The target was the HBS1-like protein N-terminal domain-containing protein from Dikarya.

Target sequence: MAPFNDDDLADYDNSAGEEEFVEDSLNDEEYDKLYETLPKLKELMASYNNSINEMALKEALYFNYYELSDAIEELKSKFPKKKETEQRGL

Starting nanobody, numbered sequentially along the chain: QVQLQESGGGLVQPGGSLRLSCAASGFTFGENANYWVRQAPEKGLEWVSTISGRRDSPYYKDSVKGRFTVSRDNAKNTLYLQMNSLKPEDAAQYYCATDDEETHSYDYYRGQGTQVTVSS

Predicted structure:
Amino acid sequence: MAPFNDDDLADYDNSAGEEEFVEDSLNDEEYDKLYETLPKLKELMASYNNSINEMALKEALYFNYYELSDAIEELKSKFPKKKETEQRGL
Amino acid sequence: QVQLQESGGGLVQPGGSLRLSCAASGFTFGENANYWVRQAPEKGLEWVSTISGRRDSPYYKDSVKGRFTVSRDNAKNTLYLQMNSLKPEDAAQYYCATDDEETHSYDYYRGQGTQVTVSS
């Protein structure tokens, strides 16, 4: 019985890393959808965590088919809630 | 070196109109999505409008739809925001902006801004 070795290797190496977001590879419709939803996502996330890097926001939109509620739920599972402490940038 | 310079703000009565301009140097607007964002006293940056970098597709915050129009003149490398039917809640410092993945998700790369004041 050796299911542990196969399962461990397959589970750990089943990387979604073969799926990657490349903005320049988006067709025109996907590009427009990304930039339609991105600022809406930024505002909806602002009270939760306003320090999430823009690539993470774009990836959440892309991998959730630009559905704001799904992207928000994914982002909340990956990033902690934060105080609004670093808004006074340059 | 990248610079953005907003202009066209001022004092206007409710229901009035203003046209904001943003001149860019050091980069070309037509390669990226571009934004208008605003900041009122005691509030964070608020997104107002986007124009897509590929098809010039405009998008607006719900509260400004039908009143504001974003456009871009790529030959002049200039972004515009036509604001009609202005309301007191539109009063803010307005910035043109672009994405800057290295700077901040929420602070946008932006100029110094132009003030819009709406009072009766």

Every structure and binding effect described here was predicted by computation, not measured.

## Design 1: three CDR2 positions

Changing binder Gly53 to Arg, Arg55 to Lys and Tyr59 to Phe left predicted binding about the same. Arg53 formed salt bridges with target Glu23 and Asp24, while Lys55 paired with target Asp28 instead of Asp32. Phe59 still lay against target Asp32 and Glu36. Losses elsewhere, including binder Ser52's hydrogen bond to target Asp32, may have offset the gains. The starting nanobody remained the incumbent, the best design so far.

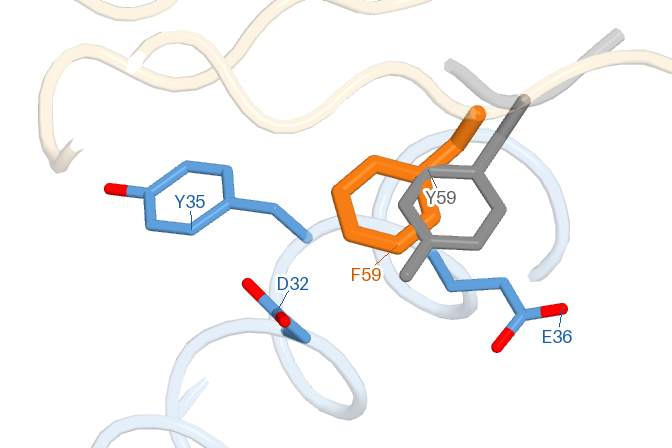
Tyr59 to Phe near target Asp32, Tyr35 and Glu36, with the old side chain gray, the new one orange and target residues blue. These views use one predicted model apiece and draw its polar contacts as dashes; the description keeps to bonds found in a majority of the models.

## Design 2: position 107

Substituting Asp107 to Thr in CDR3 was predicted to weaken binding. The aspartate had only grazed target Gln87, and the variant could not be placed reliably on the target, so the contacts did not explain the loss.

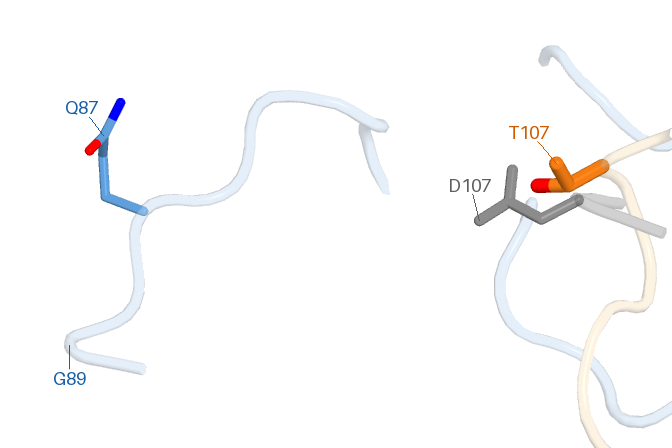
Asp107 to Thr, with target Gln87 and Gly89.

## Design 3: position 55

The predicted effect of Arg55 to Asn in CDR2 was neutral, and the incumbent stayed. A hydrogen bond to target Asp32 replaced the salt bridge to that residue, suggesting that an uncharged donor could serve here.

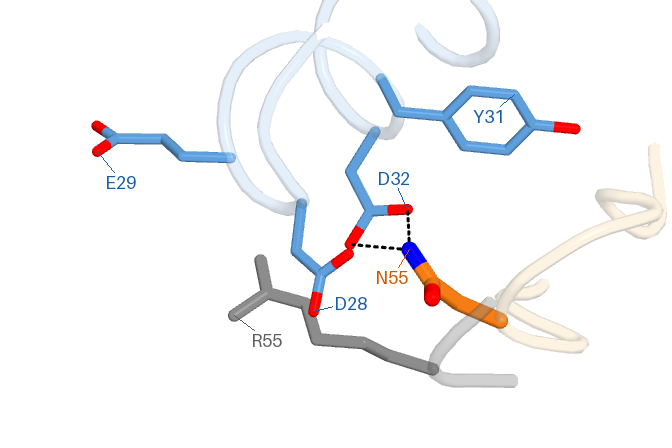
Arg55 to Asn, with target Asp28, Glu29, Tyr31 and Asp32.

## Design 4: position 52

With Ser52 to His in CDR2, the modelled interface deteriorated sharply. Serine had hydrogen-bonded to target Asp32, whereas histidine gave no dependable complex. A ring probably could not fit where the small hydroxyl had sat.

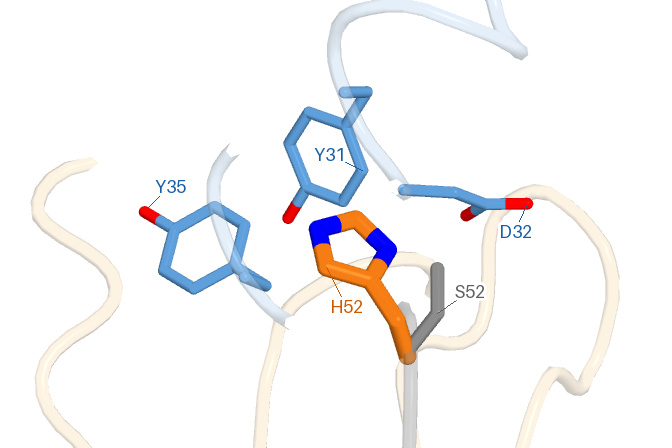
Ser52 to His, laid onto the earlier pose, with target Tyr31, Asp32 and Tyr35.

## Design 5: positions 33, 54 and 57

A design combining Ala33 to Arg in CDR1 with Arg54 to Ser and Ser57 to Arg in CDR2 was predicted to bind worse. Ala33 had rested on target Tyr35, Arg54 had formed a salt bridge with target Asp28, and Ser57 had hydrogen-bonded to target Asp32. The new binding geometry was uncertain, and no single substitution could be blamed.

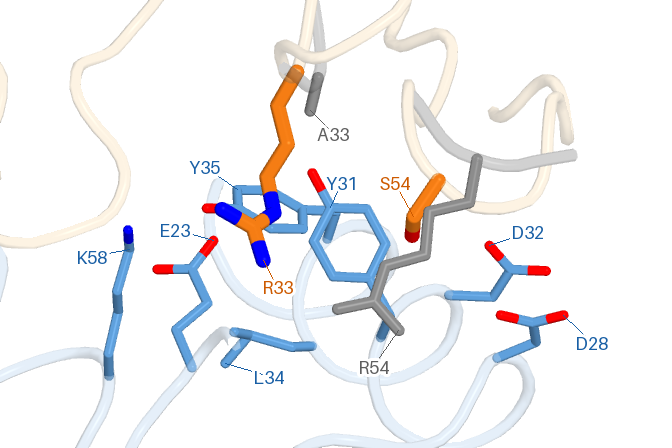
Ala33 to Arg and Arg54 to Ser, laid onto the earlier pose, with target residues including Asp28, Tyr35 and Lys58.

## Design 6: position 108

Tyr108 to Arg in CDR3 made the modelled interaction much weaker. Tyrosine had only brushed target Pro39 and Lys42, too little to explain the loss. Arginine may have been repelled by that lysine, but no reliable structure emerged to support this.

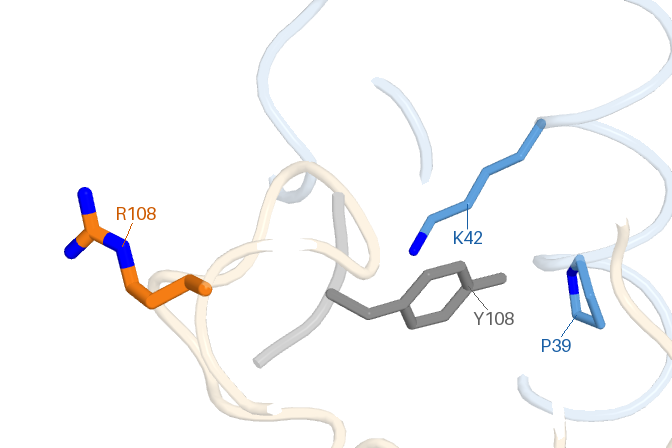
Tyr108 to Arg, laid onto the earlier pose, with target Pro39 and Lys42.

## Design 7: positions 33, 35 and 105

Together, Ala33 to Lys and Tyr35 to Phe in CDR1 and Ser105 to Tyr in CDR3 had a strongly negative predicted effect. Ser105 had hydrogen-bonded to the backbone of target Ile52, while binder Tyr35 had made little contact. The variant found no settled position. Bulk at 105 or a positive charge at 33, near target Lys58, could have contributed.

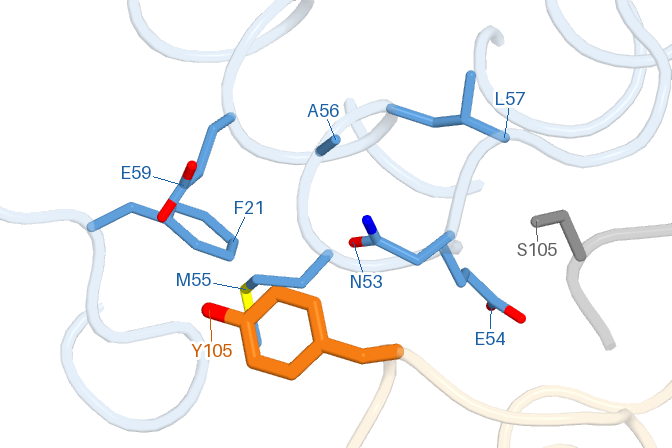
Ser105 to Tyr, laid onto the earlier pose, with target residues including Asn53, Glu54 and Leu57.

## Design 8: positions 53, 54 and 99

Gly53 to Val and Arg54 to Leu in CDR2, with Asp99 to Ile in CDR3, were predicted to weaken binding greatly. Asp99 had hydrogen-bonded to target Tyr35 and paired with target Lys58, as Arg54 had with target Asp28. Hydrocarbon side chains could supply none of these bonds, which may be why no convincing complex formed.

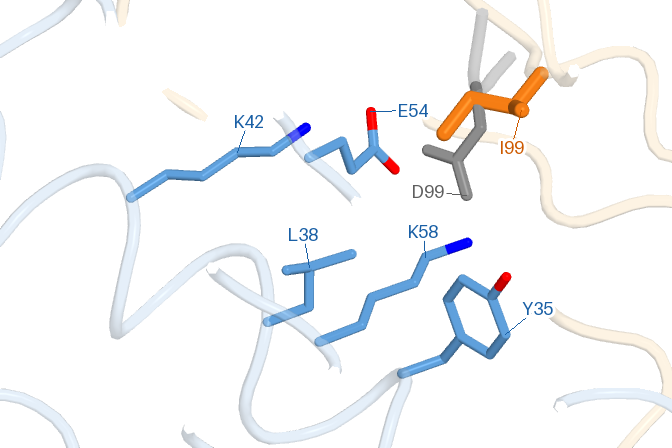
Asp99 to Ile, laid onto the earlier pose, with target residues including Tyr35, Glu54 and Lys58.

## Design 9: position 33

With Ala33 to Asp in CDR1, the modelled interface improved greatly, and this design became the incumbent. Alanine had simply rested against target Tyr35. Aspartate kept that contact, hydrogen-bonded to the same tyrosine and formed a salt bridge with target Lys58. These gains apparently outweighed the nearby like charges of target Glu23 and Glu54.

The nanobody also shifted. Binder Ser52 exchanged its hydrogen bond with target Asp32 for one with target Tyr31, and binder Tyr59 now bonded to that aspartate.

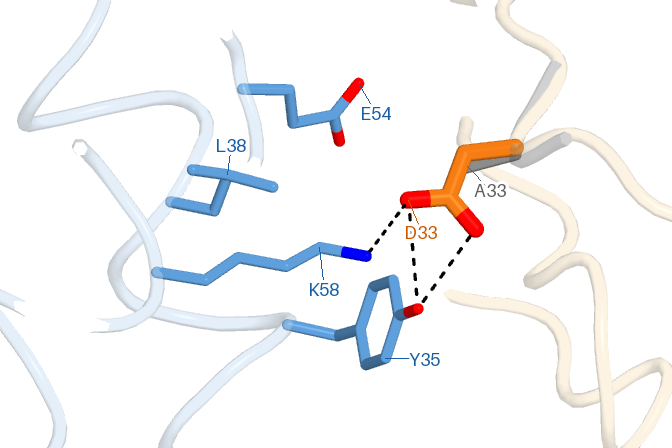
Ala33 to Asp, with the old binder laid onto the new pose, beside target Tyr35, Leu38, Glu54 and Lys58.

## Design 10: position 59

Made alone on the new incumbent, Tyr59 to Phe in CDR2 was predicted to weaken binding severely. The ring still packed against target Asp32 and Tyr35, but the hydrogen bond to Asp32 left with the hydroxyl. This substitution had been part of a neutral combination in Design 1, before that bond existed, so its cost may have depended on the pose.

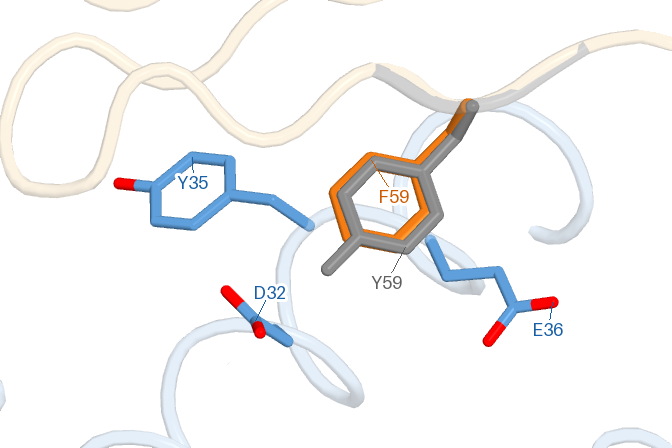
Tyr59 to Phe, with the old binder laid onto the new pose, beside target Asp32, Tyr35 and Glu36.

## Design 11: positions 33, 57 and 59

The modelled interaction got far weaker with Asp33 to Lys in CDR1 plus Ser57 to Phe and Tyr59 to Lys in CDR2. Ser57 had scarcely reached the target, but the other two changes removed the partners of target Lys58 and Asp32. No trustworthy placement resulted. Charge reversal beside Lys58 was a plausible cause, though it was not isolated.

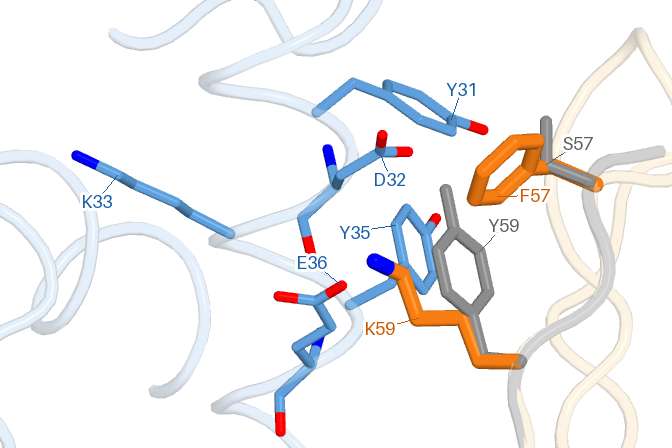
Tyr59 to Lys and Ser57 to Phe, laid onto the earlier pose, with target residues including Tyr31, Asp32 and Tyr35.

## Design 12: three CDR3 positions

Ser105 to Gly, Tyr106 to Phe and Asp107 to Phe in CDR3 were together predicted to strengthen binding, and all three joined Asp33 in the incumbent.

Tyr106 had leaned only on target Lys42. Phe106 also reached target Met45, Ala46, Asn50, Ile52 and Leu57, and made a main-chain hydrogen bond with target Leu90. Whereas Asp107 had made almost no contact, Phe107 lay against target Pro39, Lys42 and Leu90. Gly105 gave up serine's bond to the backbone of target Asn50, while binder Asp99 gained a salt bridge with target Lys42. Covering a largely nonpolar patch with aromatic rings probably helped, but the credit belonged to the set.

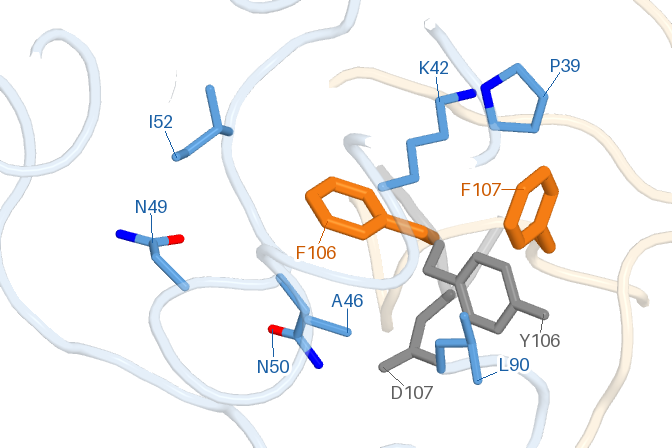
Tyr106 to Phe and Asp107 to Phe, with target residues including Pro39, Lys42, Ala46, Ile52 and Leu90.

## Design 13: position 104

The predicted effect of His104 to Gly in CDR3 was negative. Neither residue made more than glancing contact. Binder Gly105 gained backbone hydrogen bonds to target Lys42 and Ile52, but binder Phe107 lost its packing against target Leu90. Two consecutive glycines may have left the loop too flexible.

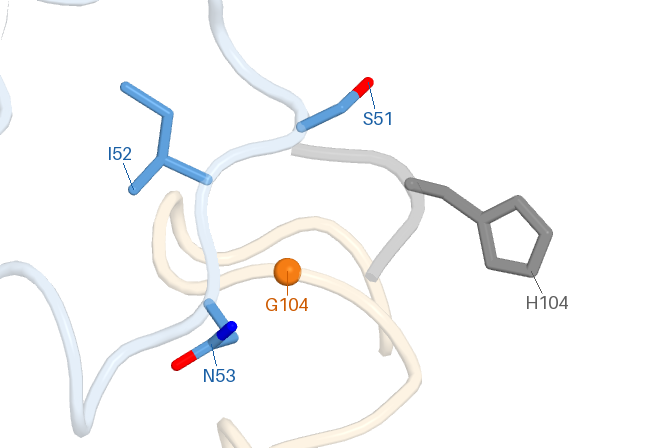
His104 to Gly, with the old binder laid onto the new pose, beside target Ser51, Ile52 and Asn53.

## Design 14: position 52 again

The design carrying Ser52 to Asn in CDR2 was predicted to bind far worse. Like serine, asparagine hydrogen-bonded to target Tyr31 and packed against it and target Tyr35, so its own contacts offered no explanation. Nearby, binder Arg55 lost a bond to the backbone of target Asp24. As with histidine, the larger side chain may have crowded the site.

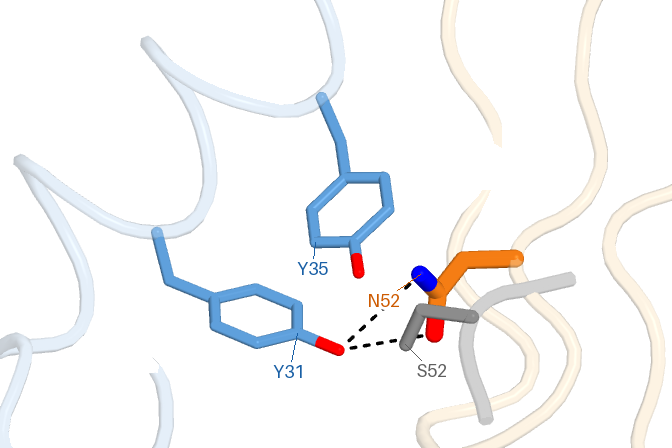
Ser52 to Asn, with target Tyr31 and Tyr35.

## Design 15: position 35

Changing binder Tyr35 to Met in CDR1 made the modelled interface deteriorate greatly. Although peripheral at the start, this tyrosine hydrogen-bonded to target Lys42 and Glu54 in the incumbent. Methionine had no hydroxyl to bridge them, a likely reason why the variant could not be positioned with any certainty.

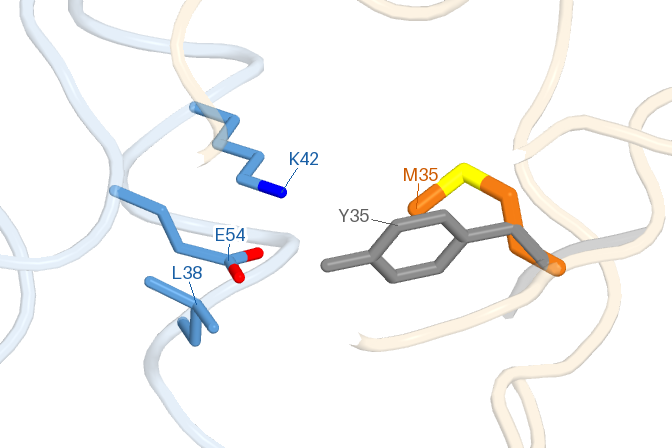
Binder Tyr35 to Met, laid onto the earlier pose, with target Leu38, Lys42 and Glu54.

## Design 16: positions 29, 33 and 108

Phe29 to Leu and Asp33 to Ser in CDR1, with Tyr108 to Trp in CDR3, had a large negative predicted effect. Position 29 made no lasting contact in either form. Ser33 lacked aspartate's bonds to target Tyr35 and Lys58, and Trp108 only skimmed target Gly89 and Leu90, whereas tyrosine had packed against target Arg88. The lost salt bridge probably mattered, although its share could not be separated.

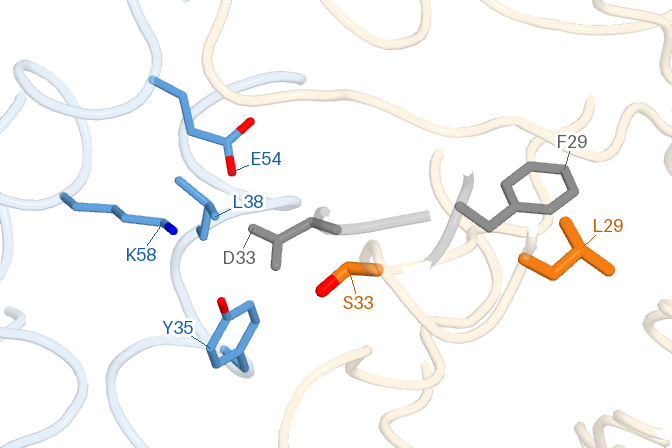
Asp33 to Ser and Phe29 to Leu, with target Tyr35, Leu38, Glu54 and Lys58.

## What the predictions favored

Design 12 was the best overall and was predicted to bind far better than the starting nanobody. It carried Ala33 to Asp, Ser105 to Gly, Tyr106 to Phe and Asp107 to Phe.

Final sequence: QVQLQESGGGLVQPGGSLRLSCAASGFTFGENDNYWVRQAPEKGLEWVSTISGRRDSPYYKDSVKGRFTVSRDNAKNTLYLQMNSLKPEDAAQYYCATDDEETHGFFYYRGQGTQVTVSS

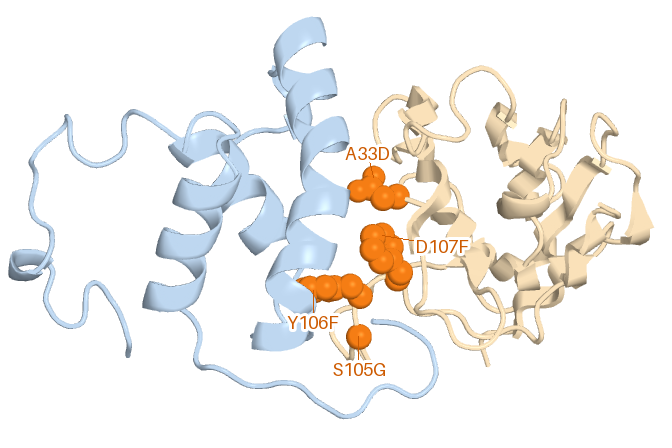
The final complex, with the target pale blue, the binder pale orange and side chains that differ from the start as orange spheres.

The predictions favored precise polar contacts in CDR1 and CDR2. These were an aspartate at binder position 33 facing target Tyr35 and Lys58, a small serine at 52 against target Tyr31, and tyrosine hydroxyls at 35, for target Lys42 and Glu54, and at 59, for target Asp32. Binder Arg54 and Arg55 complemented target Asp24 and Asp28, although position 55 had tolerated asparagine in the starting pose.

In CDR3, they favored phenylalanines at 106 and 107, alongside Gly105, over the largely nonpolar surface around target Pro39, Met45 and Ile52, with binder Asp99 and Tyr108 retained. They disfavored enlarging binder residue 52, removing the hydrogen-bonding hydroxyls at 35 or 59, and placing glycine at 104, threonine at 107 or arginine at 108. Combinations that put a positive charge at 33, or traded salt bridges for hydrocarbon side chains, were also predicted to bind worse.